# Fitting an antibody to an iron-sulfur protein's acidic surface

Carboxylates are awkward groups to bind. They are comfortable in water, so a partner that covers them must replace the interactions it takes away. This site, on a (2Fe-2S)-binding protein from unclassified Actinomycetota, mixes them with valines and cysteine-bearing loops, putting charged and greasy surfaces side by side.

The target sequence: MAFVTVGKAEDAPPEGELARFELNGTAIAVANVGGGLHGIADACTHAQCSLSEGDLDGTHVVCACHVGTFDVLTGEVVAAPPRTPASVYAVRIEGDDLQVEM

The starting antibody Fv: VH: DVQLQESGPSLVKPSQTLSLTCSVTGDSSTNRQISWIRKFPGNRLEYMGYVAWSGGTGYNPSLKSRISITRDTSKNQYYLDLNSVTTEDTATYYCANGFLRYWGQGTLVTVSA VL: DIVLTQSPATLSVTPGNSVSLSCRASQSVERFLHWYQQKSHESPRLLIKFAKTLLSGIPSRFSGSGSGTDFTLSINSVETEDFGMYFCQQMDDGHRTFGGGTKLEIK

H: and L: mark the antibody's heavy and light chains, target residues have no prefix, and numbering runs sequentially along each chain. Every structure and change in binding here is computed, not measured. Each step modifies the working design, the best so far.

## 1. L:R31Y/L:F50Y/L:T53K

Following L:R31Y/L:F50Y/L:T53K, predicted binding is reduced. L:K53 gains a salt bridge to D57 and L:Y50 a hydrogen bond to D55, but position L:31 loses its own bridge to D57. The H:R101 bridge to E17 and the L:F32 contact with V62 also disappear. No single substitution can be blamed, and all are dropped.

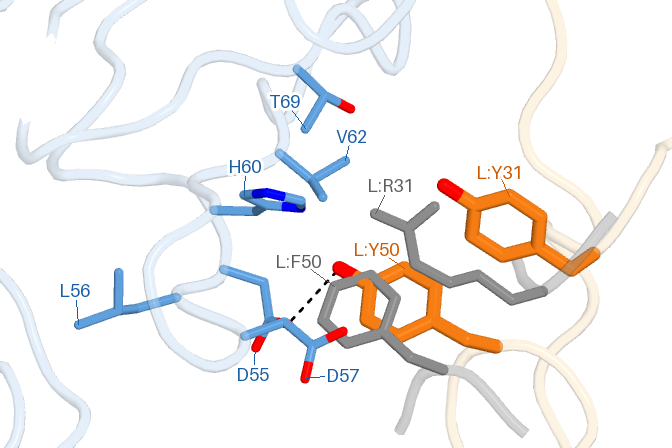
L:F50Y and L:R31Y near D55, D57 and V62, with old side chains gray, new ones orange and target residues blue. Only one of the repeated predictions is pictured each time, with dashes for its possible hydrogen bonds; a bond that most other predictions lack is treated as absent in the text.

## 2. H:W53R

Modelled engagement of the target intensifies with H:W53R. In CDR-H2, tryptophan rested against R20, C49 and S50. Arginine gives up C49 but adds a hydrogen bond to S50 and a salt bridge to E53, which apparently outweigh having R20's positive charge nearby. It joins the working design.

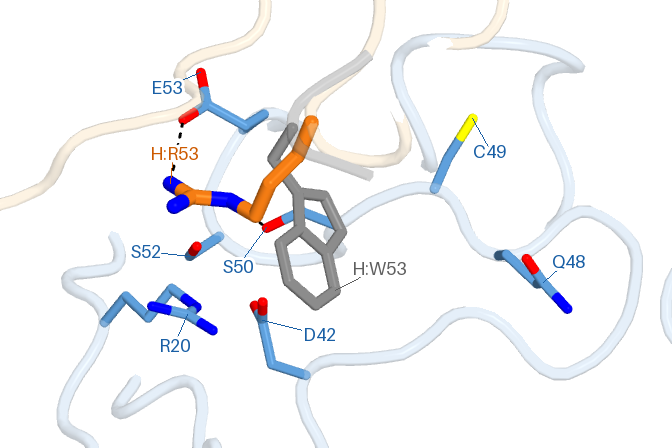
H:W53R among R20, C49, S50 and E53.

## 3. H:G98I

If the binder acquires H:G98I, the complex is expected to be far less stable. This CDR-H3 glycine only grazes E53 and A64, and with isoleucine no reliable pose emerges. A branched side chain may crowd the site or distort the loop, so glycine stays.

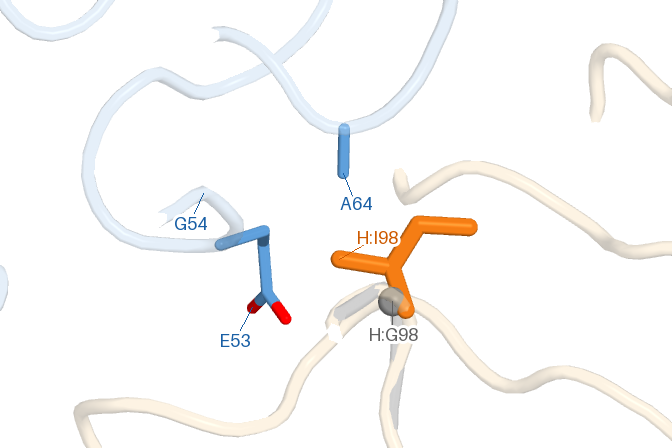
H:G98I near E53, G54 and A64, with the variant overlaid on the earlier pose.

## 4. L:M91Q

The L:M91Q variant is predicted to bind about as tightly as the working design. In CDR-L3, glutamine keeps methionine's contact with V67 and trades A64 for a hydrogen bond to the C63 backbone, while H:R101 loses its bridge to D55. Gains and losses seem to cancel, and methionine remains.

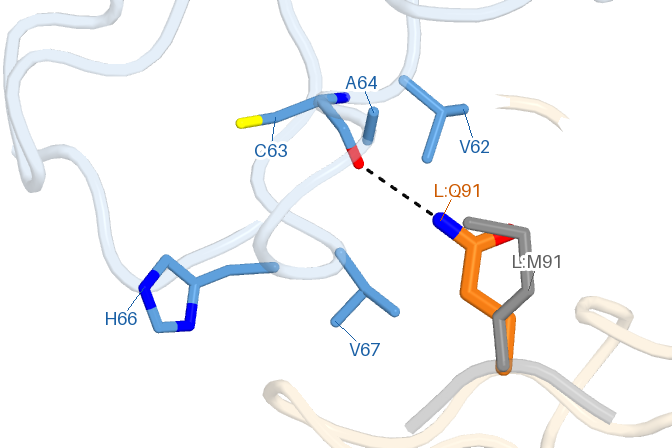
L:M91Q beside C63, A64 and V67.

## 5. L:R31H

For L:R31H, the computed consequence is essentially no difference in binding. Arginine in CDR-L1 lies against D57 and forms a salt bridge; histidine offers a hydrogen bond instead. That appears sufficient, but gives no reason to switch.

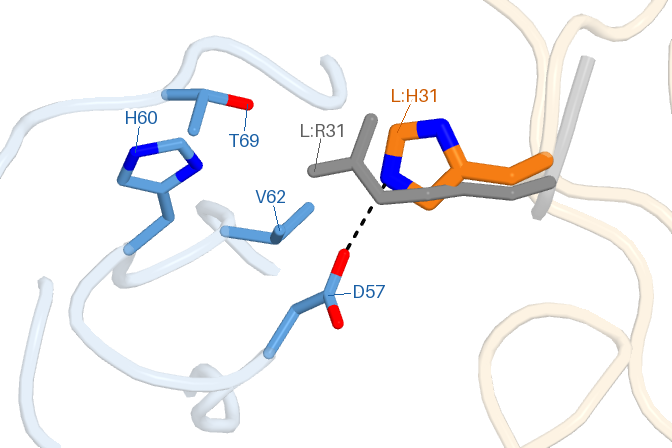
L:R31H next to D57.

## 6. H:S54T

H:S54T in CDR-H2 has a roughly neutral influence on predicted binding. Both serine and threonine rest against Q48, and the extra methyl group finds no new partner. Serine is retained.

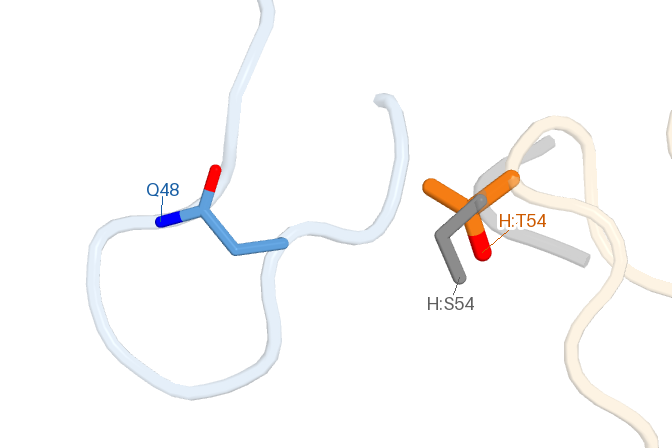
H:S54T next to Q48.

## 7. H:F99M

After H:F99M, modelled binding is enhanced. Phenylalanine in CDR-H3 covered G54 and D55; methionine covers both and reaches A64, while H:Q33 gains a backbone hydrogen bond with E53. A flexible chain probably follows this surface better than a rigid ring. The substitution carries forward.

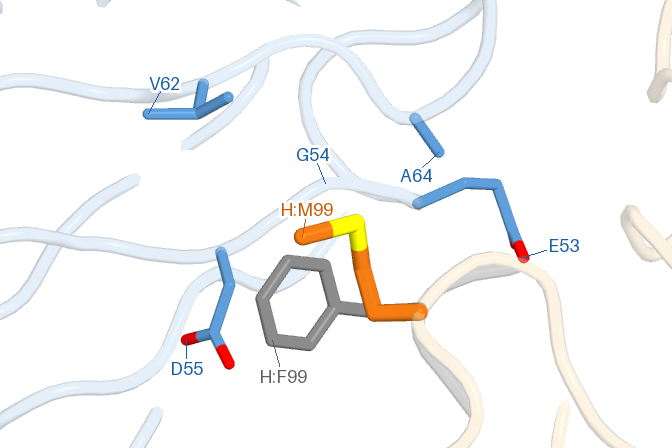
H:F99M against G54, D55 and A64.

## 8. L:D93E

Predicted engagement persists almost unchanged with L:D93E. Either acid at this CDR-L3 position leans on H66, so the added length buys no new contact. The working design keeps aspartate.

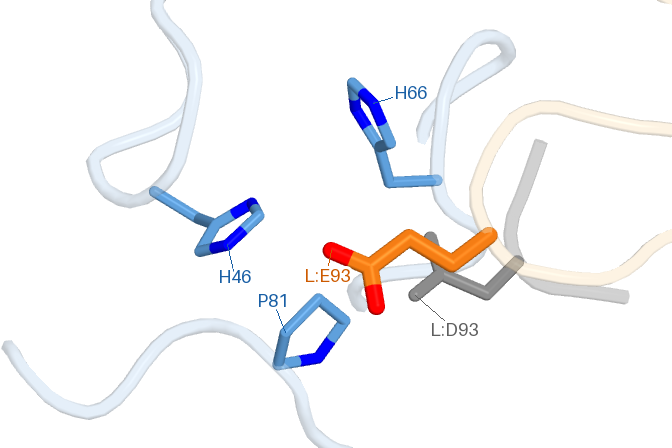
L:D93E beside H66.

## 9. H:A52G

With H:A52G, the complex is expected to be less stable. Alanine in CDR-H2 only brushes C49 and C65, and glycine makes no lasting contact. Removing the methyl may leave a gap or loosen the loop, and the substitution is discarded.

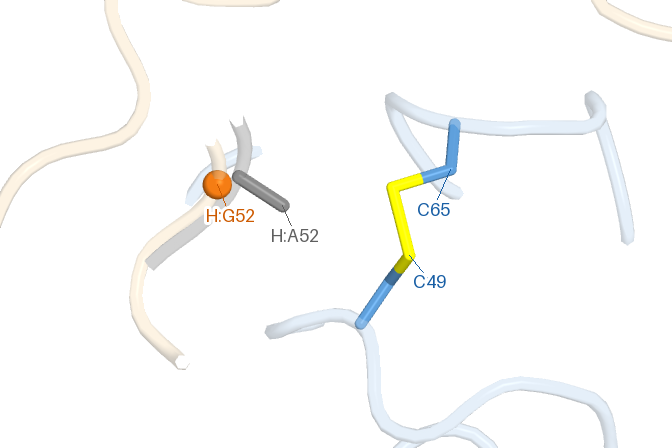
H:A52G near C49 and C65.

## 10. L:F50Y

The L:F50Y variant, now tested alone, is predicted to bind less tightly than the working design. Phenylalanine in CDR-L2 lies across D55, L56, D57 and V62. Tyrosine hydrogen-bonds to D55 but loses L56; elsewhere, H:Q33 gains A64 and the H:R101 bridge to E17 breaks. The hydroxyl seemingly costs more in fit than it earns, so phenylalanine stays.

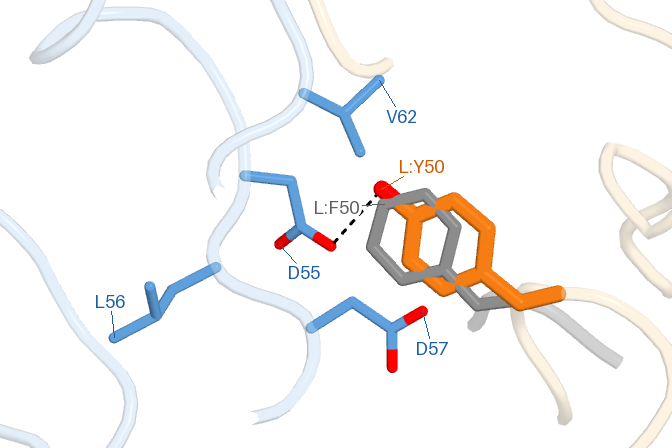
L:F50Y over D55, L56, D57 and V62.

## 11. L:F50L

L:F50L brings a large computed loss in binding. Leucine holds D57 and V62 but lets go of D55 and L56, and the backbone hydrogen bond between H:Q33 and E53 vanishes. Together with tyrosine, this suggests that the strand suits a broad, flat, unsubstituted ring. Phenylalanine again remains.

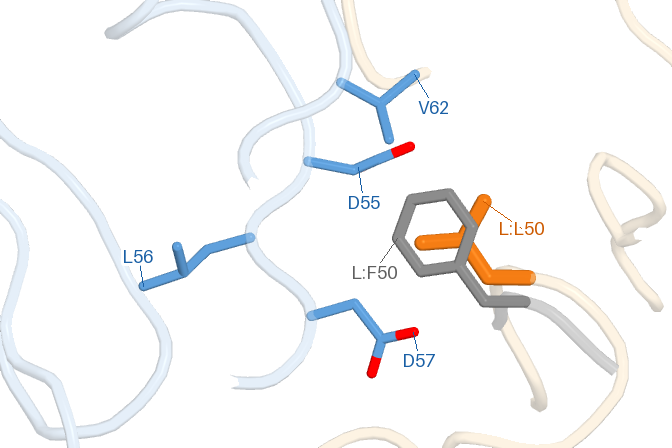
L:F50L over D55, L56, D57 and V62.

## 12. H:Q33M/H:A52E/L:E30S

Together, H:Q33M/H:A52E/L:E30S favor binding in the model. In CDR-H1, H:M33 replaces glutamine's hydrogen bonds to E53 and A64 with packing across E53, A64 and C65. H:E52 settles against C49 and C65, which alanine hardly reached. Neither residue at L:30 has a steady contact. Fuller coverage of the cysteines is a plausible explanation, though credit cannot be divided. All three are adopted.

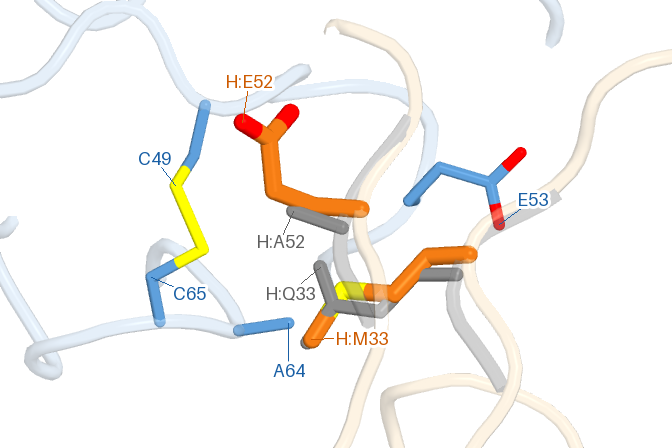
H:Q33M and H:A52E around C49, E53, A64 and C65.

## 13. H:Y50F

Following H:Y50F, predicted binding is essentially unaltered. Either ring at this CDR-H2 position sits against C65, suggesting that the hydroxyl contributes little. Tyrosine is kept.

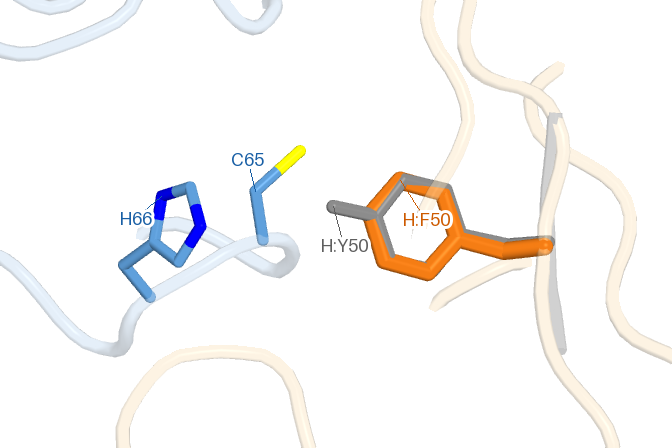
H:Y50F beside C65 and H66.

## 14. L:G94E

Modelled engagement holds about steady with L:G94E. Glycine in CDR-L3 skims C65 and H66, whereas glutamate finds no stable partner and may simply face solvent. It is not carried forward.

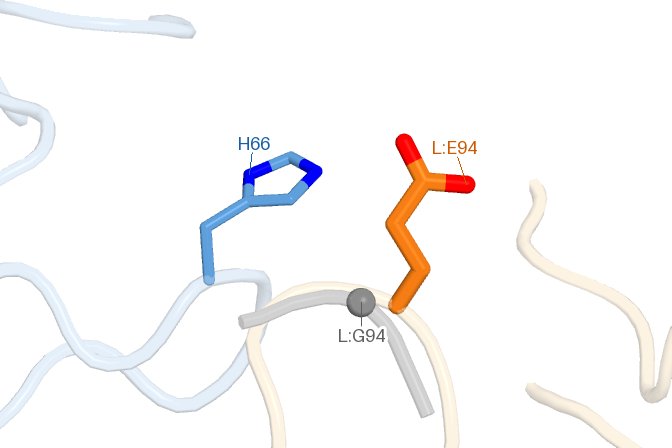
L:G94E near H66.

## 15. H:R101K/L:F32L/L:D92S

Once the binder acquires H:R101K/L:F32L/L:D92S, the complex is expected to be more stable. H:K101 preserves the salt bridge to E17, L:L32 keeps V67 but loses V62, and L:S92 barely reaches V67, like aspartate before it. L:R31 also stops packing against D57, and L:M91 against A64. The contacts do not explain the gain, but the set enters the working design.

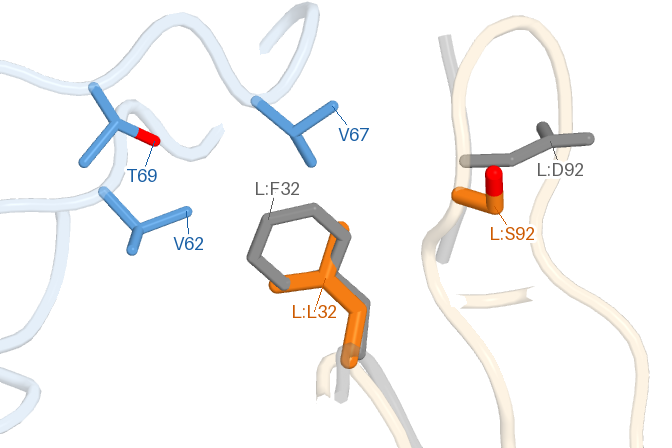
L:F32L and L:D92S near V62, V67 and T69.

## 16. H:E52R

The H:E52R variant is predicted to bind far less tightly than the working design. Arginine touches C49 and C65 as glutamate did, but H:Y50 loses C65. Its bulk may displace that ring, or its charge may sit poorly beside H:R53. Since glycine also fared badly, this position seems to need filling, though not by just any side chain. Glutamate stays.

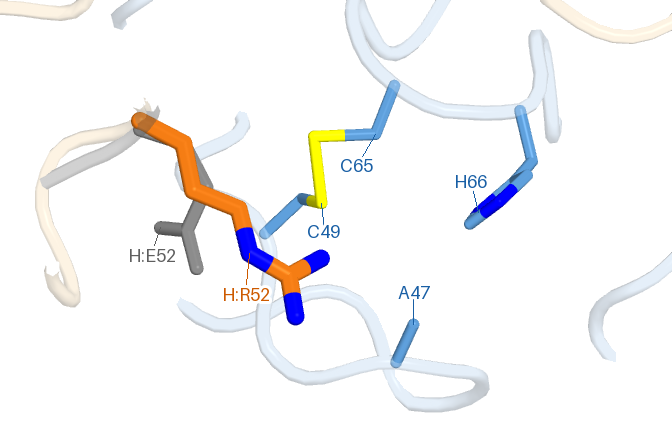
H:E52R against C49 and C65.

## 17. L:R31Q

L:R31Q makes little computed difference to binding. Glutamine swaps the salt bridge with D57 for a hydrogen bond, as histidine did, so a neutral donor appears adequate here. The working design retains arginine.

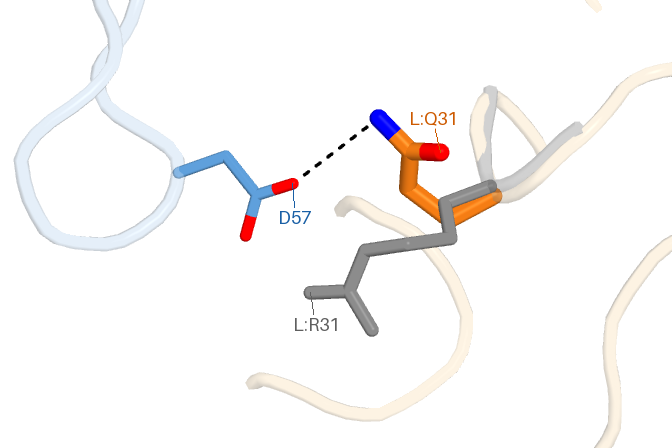
L:R31Q next to D57.

## 18. H:R32Y

H:R32Y in CDR-H1 strongly disfavors predicted binding. Arginine lies along E53 and pairs with its charge; tyrosine makes no steady contact, and the pose shifts. That pairing probably helps anchor the antibody, and arginine is kept.

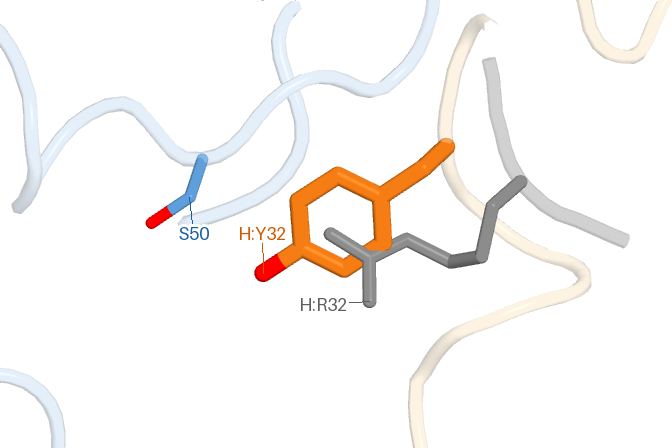
H:R32Y with S50 drawn and the old binder overlaid on the new pose.

## What this target wants

The best design is the one from step 15, carrying H:Q33M/H:A52E/H:W53R/H:F99M/H:R101K and L:E30S/L:F32L/L:D92S. Its interface is confidently modelled, and its predicted binding is far better than at the start.

Its sequence: VH: DVQLQESGPSLVKPSQTLSLTCSVTGDSSTNRMISWIRKFPGNRLEYMGYVERSGGTGYNPSLKSRISITRDTSKNQYYLDLNSVTTEDTATYYCANGMLKYWGQGTLVTVSA VL: DIVLTQSPATLSVTPGNSVSLSCRASQSVSRLLHWYQQKSHESPRLLIKFAKTLLSGIPSRFSGSGSGTDFTLSINSVETEDFGMYFCQQMSDGHRTFGGGTKLEIK

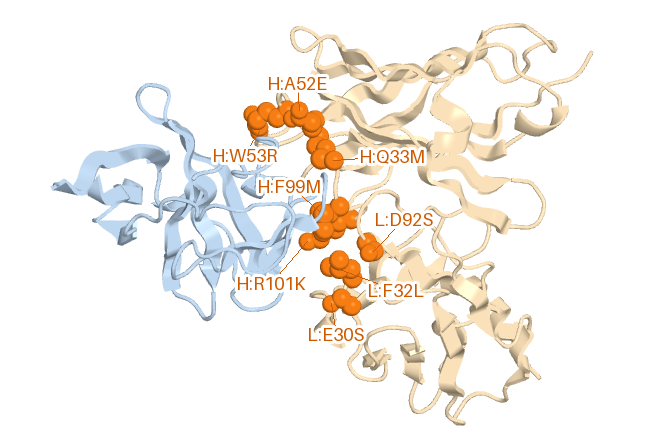
The final complex, with the target pale blue, the binder pale orange and side chains that differ from the start as orange spheres.

The predictions favor positive charges aimed at the target's carboxylates, especially H:R32 and H:R53 at E53. H:K101 pairs with E17 and the untested framework residue L:K49 with D55. At L:31, a neutral hydrogen-bond donor serves D57 about as well as arginine.

Between these charges, the models favor close-fitting side chains: phenylalanine at L:50 across D55, L56, D57 and V62, and flexible methionine at H:99 over G54, D55 and A64. An aromatic ring at H:50 covers C65, joined by H:M33 and H:E52, which were introduced only as part of a set. H:54, L:91, L:93 and L:94 tolerate the substitutions tried.

The predictions argue against bulk at H:98, glycine or arginine at H:52, tyrosine or leucine at L:50, and giving up the arginine at H:32. Even on this acidic surface, positive charge appears most useful where it can reach a carboxylate without disturbing the surrounding fit.